# Designing a minibinder for UPF0225 protein PuT2_08565

The target is UPF0225 protein PuT2_08565, from Alcaligenaceae.

Target sequence: MKKKKATEGCPCGGLPTGSSYDRCCAKYIDAGHIAPSAEHLMRSRYTAYTLARADYLRASWHSDTRPTELVLDAPDAPHGTRWLGLTVHTFREIDDTHAEVSFTARYREAGRAHRLTETSRFIKENGQWLYVDGIIENAV

Starting binder: MKKRKSYKELVEFFVDELEDFIKELVEIEDEEKAYELFKEKVKELRKKYPEEMKQLRPQLEIIIGLKNFFRVLVKEYKKRKAKQ

Here is the predicted structure of the unmutated complex.
Amino acid sequence: MKKKKATEGCPCGGLPTGSSYDRCCAKYIDAGHIAPSAEHLMRSRYTAYTLARADYLRASWHSDTRPTELVLDAPDAPHGTRWLGLTVHTFREIDDTHAEVSFTARYREAGRAHRLTETSRFIKENGQWLYVDGIIENAV
Amino acid sequence: MKKRKSYKELVEFFVDELEDFIKELVEIEDEEKAYELFKEKVKELRKKYPEEMKQLRPQLEIIIGLKNFFRVLVKEYKKRKAKQ
Repeated sequence: MKKKKATEGCPCGGLPTGSSYDRCCAKYIDAGHIAPSAEHLMRSRYTAYTLARADYLRASWHSDTRPTELVLDAPDAPHGTRWLGLTVHTFREIDDTHAEVSFTARYREAGRAHRLTETSRFIKENGQWLYVDGIIENAV
Repeated sequence: MKKRKSYKELVEFFVDELEDFIKELVEIEDEEKAYELFKEKVKELRKKYPEEMKQLRPQLEIIIGLKNFFRVLVKEYKKRKAKQ
């Protein structure tokens, strides 16, 4: 039994907007394609959180900042985190190997709605974009 | 800029500093209840260990990081006890 049909809208909202999962983040998460930009990577990491794909998250995380272990709730866990959406605000390529993406992720945990607004840093190493860390900004 | 501790080093630091507290948390069967107690403890940690908590912000506030940090501390504590 597969919970997510390939033709459903991508959890990240799609790039371009409205793209299905199989035409968007699945290329990176399931098919192993290298994300062509930091924005594609950031969106795929959000989607990976919604799918509890800790393997993808760790593989796309810079080793200097990666948590020792990532223990995620299953997507359908009754008391787990429920992801509500993603809004990307800005995408900046600083140079060929450094980029930043600003976004807000919305989620529900323990019955309460939360917002995380972050400007994330990405570094390209050996042809692969990697998430480094971010700066938390106040929700607007 | 000061040298920052790695996530692993901060986990080890807090397992050492909070050993008795984590021992209490491990004995609680309901993870959500244990996590609520941990969240209250974090308020204390921000006051007592401001630099360490500041260094953890990238992992605590960006993703479901506080709950993950709680789980990693518990796991590291159990790992150390299993070696004894």

The structures and binding effects described here are computed, so they are plausible estimates rather than measurements.

## Step 1: Q59S/K67R

Binder Gln59, in helix 3, hydrogen-bonds to the backbone of target Thr65, while binder Lys67, in helix 4, grazes target Asp73 and Glu109. What does Q59S/K67R do?

Prediction: The pair is disfavored by the calculation, and no reliable binding pose emerges. Serine may be too short for the hydrogen bond, though either substitution could be responsible. The starting binder remains the working design.

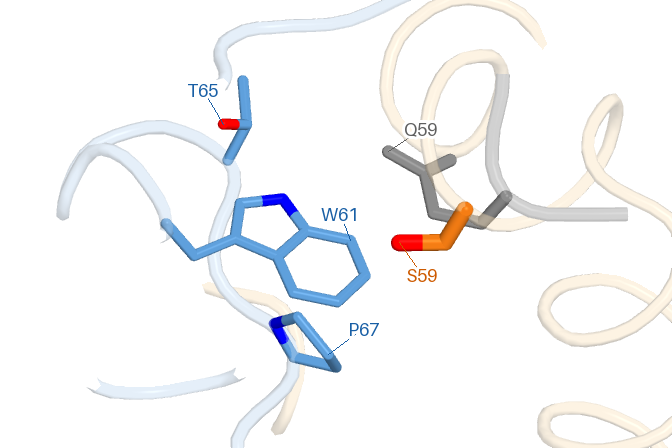
Q59S near target Trp61, Thr65 and Pro67, with the old side chain gray, the new one orange and target residues blue. These views use one predicted model apiece and draw its polar contacts as dashes; the discussion ignores those that don't recur across predictions.

## Step 2: N68I

In helix 4, binder Asn68 hydrogen-bonds to the target backbone at Glu69 and Val71 and rests against Leu70. How does N68I fare?

Prediction: The calculation disfavors it and cannot place the binder with confidence. Isoleucine's side chain forms no hydrogen bonds, which probably leaves those backbone groups without a partner.

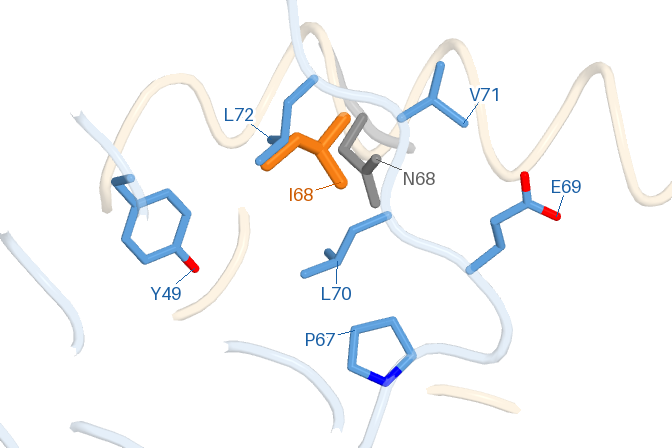
N68I beside target Glu69, Leu70 and Val71.

## Step 3: I62L/K67R

Ile62, in the binder loop between helices 3 and 4, brushes target Leu116, Glu118, Tyr131 and Ile136. Binder Lys67 just reaches target Asp73 and Glu109. What follows from I62L/K67R?

Prediction: This pair is strongly disfavored, and the pose is uncertain. Such faint contacts do not explain the result. K67R also appears in step 1, but neither step isolates it.

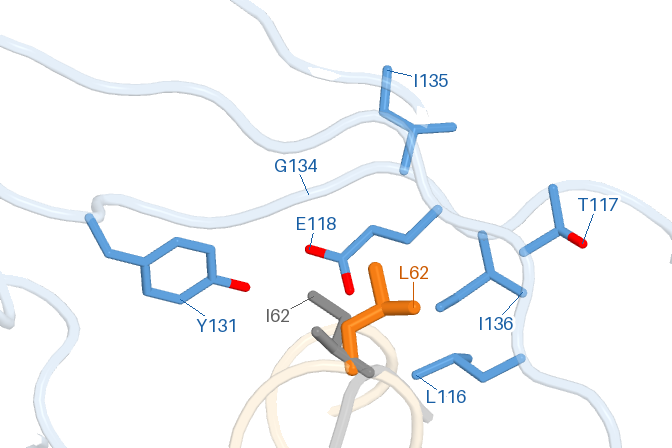
I62L laid onto the earlier pose, near target Leu116, Glu118, Tyr131 and Ile136.

## Step 4: N68W

Binder Asn68 links its small amide to the backbone of target Glu69 and Val71. What happens when N68W puts a large ring system there?

Prediction: Tryptophan is strongly disfavored by the calculation, leaving no dependable pose. Together with N68I, this suggests that the target's exposed backbone needs a compact polar partner.

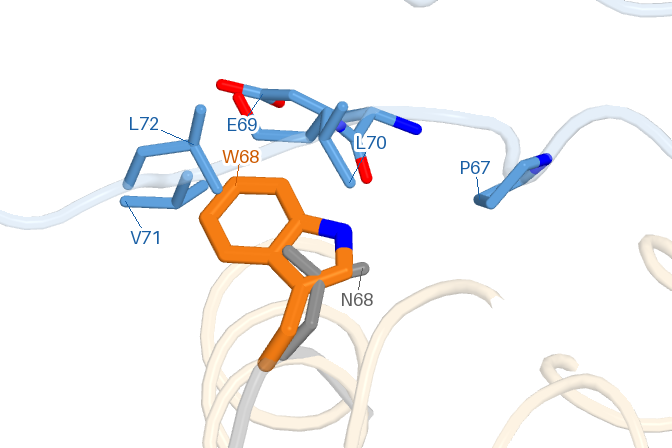
N68W laid onto the earlier pose, beside target Glu69, Leu70 and Val71.

## Step 5: P58Y

Binder Pro58, in helix 3, makes glancing contact with target Tyr131 and Asp133. How does P58Y compare?

Prediction: It is disfavored, with the binder's placement unresolved. Proline restricts backbone geometry and may help shape the approach to the loop.

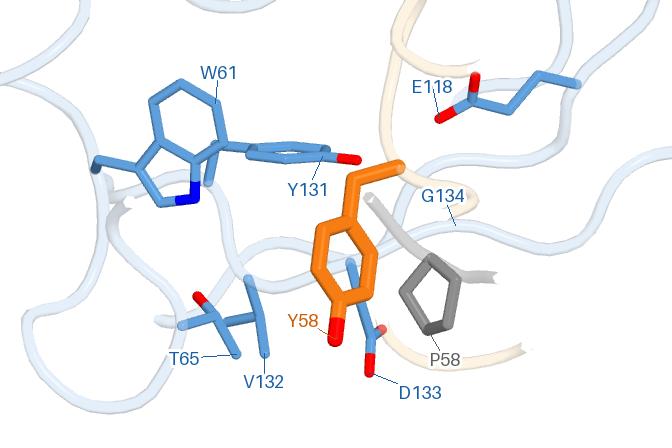
P58Y near target Thr65, Tyr131 and Asp133.

## Step 6: I62W

The binder's loop residue Ile62 sits at the edge of contact with target Leu116, Glu118, Tyr131 and Ile136. What is the effect of I62W?

Prediction: The calculation favors it, and it becomes the working design. Binder Trp62 lies against target Tyr49, Trp61, Pro67, Leu70 and Tyr131, probably filling an aromatic-rich patch that isoleucine cannot span. Elsewhere, binder Glu32 meets target Glu109 and Ala110, and binder Val42 meets target Val140, while binder Tyr7 leaves target Pro67.

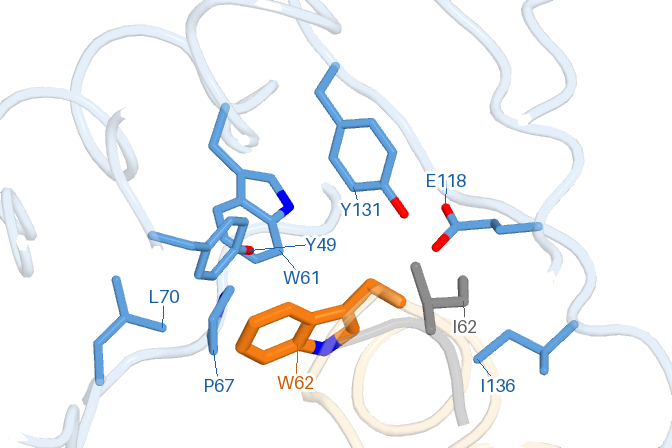
I62W among target Tyr49, Trp61, Pro67, Leu70 and Tyr131.

## Step 7: E32L

Binder Glu32, in helix 2, rests against target Ala110 and the similarly charged Glu109. What does E32L change?

Prediction: Leucine is favored by the calculation and joins I62W in the working design. It touches the same two target residues, so the likely benefit is that packing survives while repulsion between negative charges disappears.

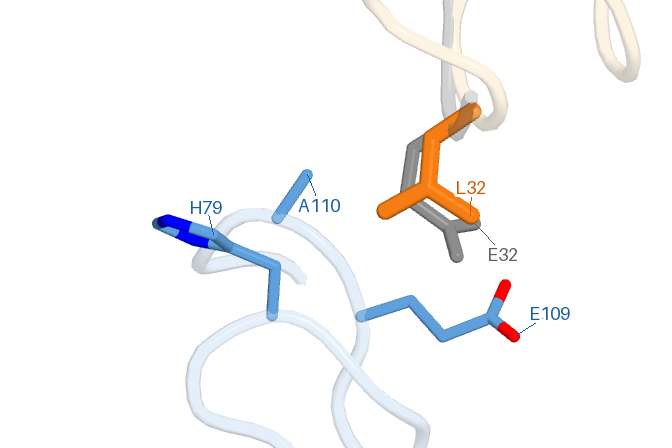
E32L beside target His79, Glu109 and Ala110.

## Step 8: W62H/I64Q

In the loop, binder Trp62 contacts target Tyr49, Trp61, Pro67, Leu70 and Tyr131, and binder Ile64 contacts target Tyr49, Leu72 and Trp83. How does W62H/I64Q fare?

Prediction: The pair is favored, and both substitutions enter the working design. Binder His62 hydrogen-bonds to target Tyr49 while staying against Trp61 and Tyr131. Binder Gln64 still touches target Tyr49 and Trp83 and adds a hydrogen bond to Thr81.

Between them, binder Ile63 switches its backbone hydrogen bond from target Glu118 to Tyr49 and trades contact with Ala105 for Phe103. Binder Leu32 also reaches target His79. This surface seems to suit packing combined with hydrogen bonding, though neither substitution can be credited alone.

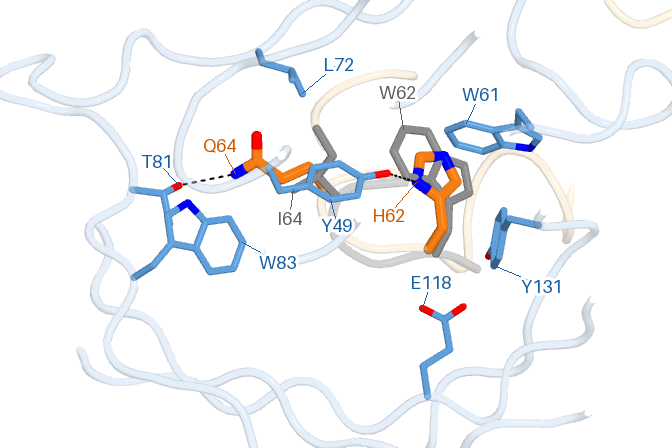
W62H/I64Q among target Tyr49, Trp61, Thr81, Trp83 and Tyr131.

## Step 9: E61I

Binder Glu61, in the loop, lies against target Ile136 and Ala139 and hydrogen-bonds to the Ile136 backbone. What comes of E61I?

Prediction: The calculation strongly disfavors it and finds no trustworthy pose. As at binder position 68, a hydrophobic side chain apparently cannot stand in for a bond to the target backbone.

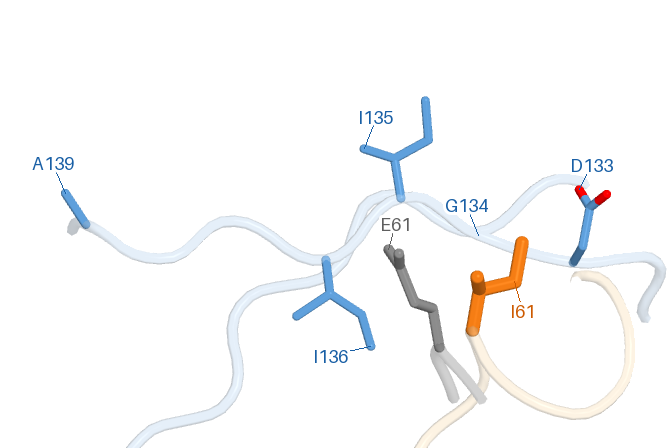
E61I near target Ile135, Ile136 and Ala139.

## Step 10: K39M/H62Y

Binder Lys39, in helix 2, skims target Val140. Binder His62 hydrogen-bonds to target Tyr49 and touches Trp61 and Tyr131. What does K39M/H62Y do?

Prediction: This combination is disfavored. Binder Met39 remains at the margin of target Val140. Binder Tyr62 contacts target Trp61, Leu70 and Tyr131 but lacks the bond to Tyr49, and binder Leu32 and Gln59 lose their packing against target His79 and Pro67, respectively. The missing bond is a plausible cause, although the two substitutions are not separated.

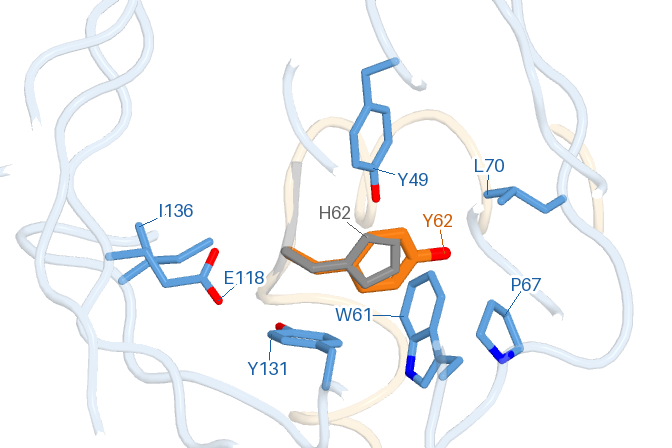
H62Y among target Tyr49, Trp61, Leu70 and Tyr131.

## Step 11: I63P

The binder's loop residue Ile63 nestles among target Tyr46, Tyr49, Trp83 and Phe103, with its backbone hydrogen-bonded to Tyr49. How does I63P compare?

Prediction: Proline is disfavored by the calculation. The pose shifts, placing binder Pro63 against target Thr81, Trp83 and Tyr107. Binder Arg4 gains a salt bridge to target Asp133, but binder Leu32 leaves target Glu109 and Ala110. Proline's short, constrained ring probably fits the original aromatic pocket poorly.

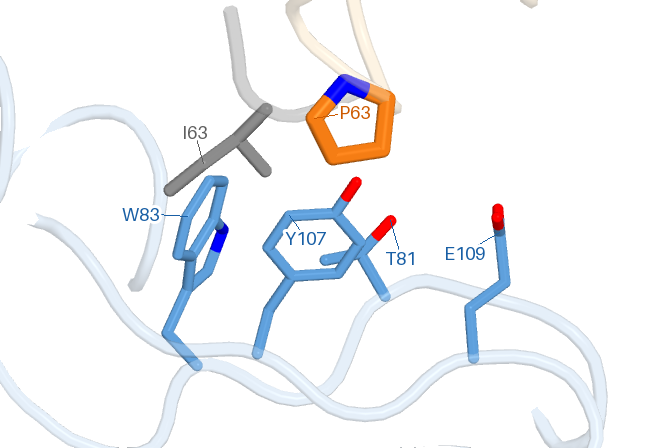
I63P with the old binder laid onto the new pose, near target Thr81, Trp83 and Tyr107.

## Step 12: I63A

Binder Ile63 touches four aromatic target residues: Tyr46, Tyr49, Trp83 and Phe103. What if I63A leaves a methyl group there?

Prediction: Alanine is strongly disfavored, and no convincing pose is found. It is probably too small to fill the pocket.

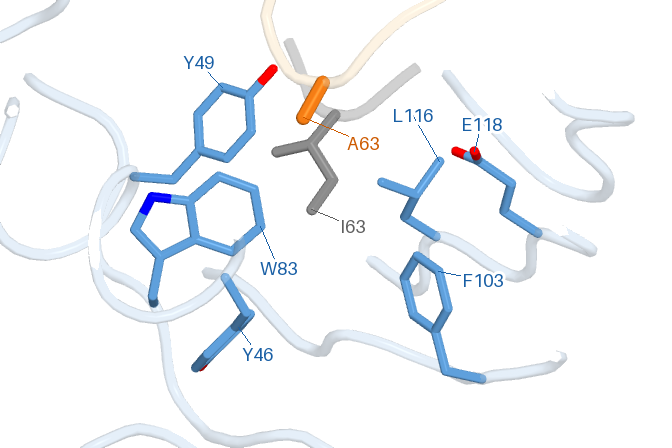
I63A among target Tyr46, Tyr49, Trp83 and Phe103.

## Step 13: K75Y

Binder Lys75, in helix 4, lies along target Glu69 and forms a salt bridge with it. What is the effect of K75Y?

Prediction: The calculation disfavors it by a wide margin. Tyrosine hardly reaches target Glu69, and losing the complementary positive charge is the likely cost.

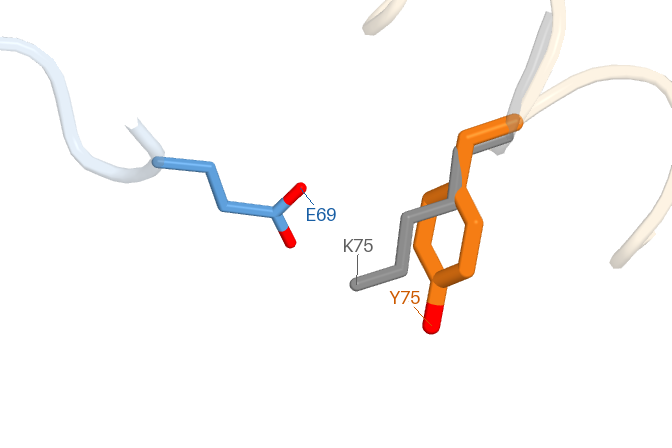
K75Y beside target Glu69.

## Step 14: Y7S/I63W

Binder Tyr7, in helix 1, now rests on target Thr68, while binder Ile63 contacts target Tyr46, Tyr49, Trp83 and Phe103. How does Y7S/I63W fare?

Prediction: The pair is strongly disfavored. Binder Ser7 only grazes target Arg66 and Thr68. Binder Trp63 keeps target Tyr49 and Trp83 but exchanges Tyr46 and Phe103 for Ala105 and Leu116. Binder Leu32 and Val42 lose target His79 and Val140, respectively. Tryptophan may be too bulky for the pocket, though Y7S could also contribute.

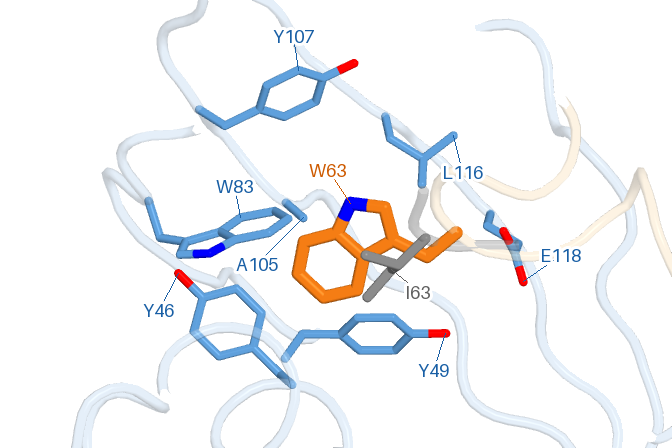
I63W near target Tyr49, Trp83, Ala105 and Leu116.

## Step 15: I63G

Binder Ile63 occupies the target's aromatic pocket with its side chain and bonds to target Tyr49 through its backbone. What happens with I63G?

Prediction: Glycine is strongly disfavored by the calculation, and the binder's position is unclear. As with alanine, the pocket is presumably left unfilled, and the loop may also become more flexible.

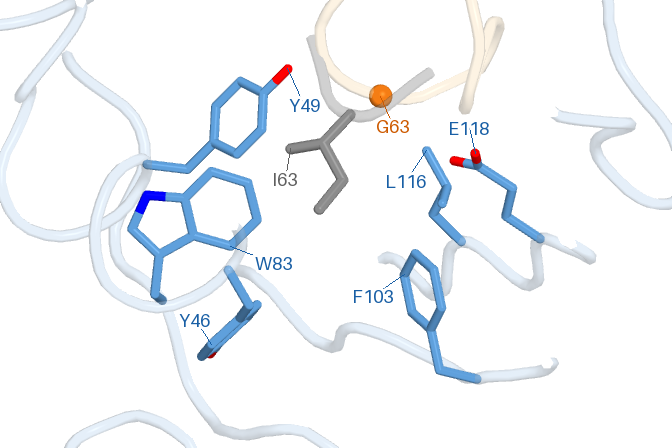
I63G laid onto the earlier pose, among target Tyr46, Tyr49, Trp83 and Phe103.

## Step 16: P58A

In the working design, binder Pro58 sits against target Thr65. What does P58A do?

Prediction: The calculation strongly disfavors it. Alanine still touches target Thr65, and binder Ile63 gains contact with target Leu116, so the contacts offer no explanation. A role for proline in backbone shape would fit both this result and P58Y.

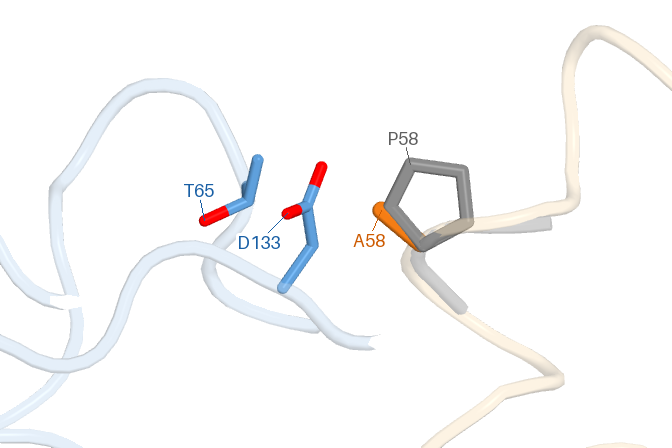
P58A near target Thr65 and Asp133.

## Step 17: V42W

Binder Val42, in helix 2, leans on Val140, the target's C-terminal residue. How does V42W compare?

Prediction: It is heavily disfavored. Tryptophan finds no lasting target contact, and target Val140 also loses its backbone hydrogen bond to binder Arg46 and its packing with binder Leu66. The larger side chain may displace the target's tail.

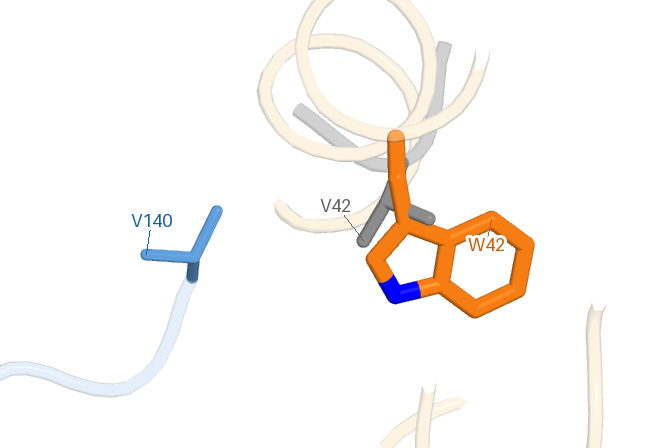
V42W near target Val140.

## Step 18: H62V

Binder His62 hydrogen-bonds to target Tyr49 and rests against Trp61 and Tyr131. What follows from H62V?

Prediction: Valine is disfavored by the calculation. It keeps contact with target Trp61 and Tyr131 but cannot bond to Tyr49. Target Val140 also loses its packing with binder Val42 and its hydrogen bond to binder Arg46. Reaching target Tyr49 seems to matter here, since both favored residues, tryptophan and histidine, do so.

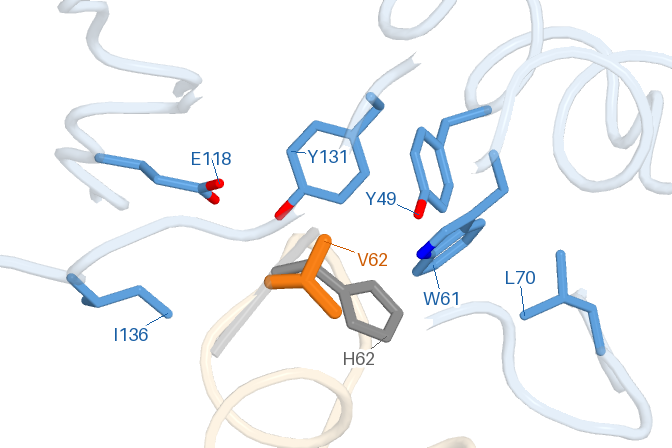
H62V among target Tyr49, Trp61 and Tyr131.

## The resulting design

The best design is the working design from step 8, carrying E32L/I62H/I64Q. The calculation strongly favors it over the starting binder.

Final sequence: MKKRKSYKELVEFFVDELEDFIKELVEIEDELKAYELFKEKVKELRKKYPEEMKQLRPQLEHIQGLKNFFRVLVKEYKKRKAKQ

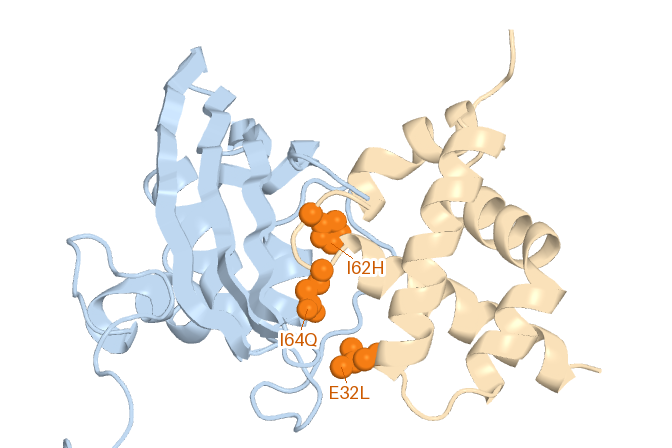
The whole final complex, with the target pale blue, the binder pale orange and side chains that differ from the start as orange spheres.

## What this target wants from a binder

The predictions favor a binder loop that combines packing with hydrogen bonds. Position 63 suits a medium-sized hydrophobic side chain, isoleucine, among target Tyr46, Tyr49, Trp83 and Phe103. Flanking it, binder His62 and Gln64 are favored as a pair and bond to target Tyr49 and Thr81.

Around the loop, the predictions favor polar side chains facing the target backbone: binder Glu61, Asn68 and possibly Gln59. Near acidic residues, they favor positive Lys75 on the binder opposite target Glu69, and neutral Leu32 on the binder beside target Glu109. Binder Pro58 and the compact Val42 are also preferred to the alternatives tried.

The binder changes predicted to be worth avoiding are hydrophobic replacements at 61 or 68, a negative charge at 32, loss of charge at 75, extra bulk at 42, and tiny residues, proline or possibly very large residues at 63.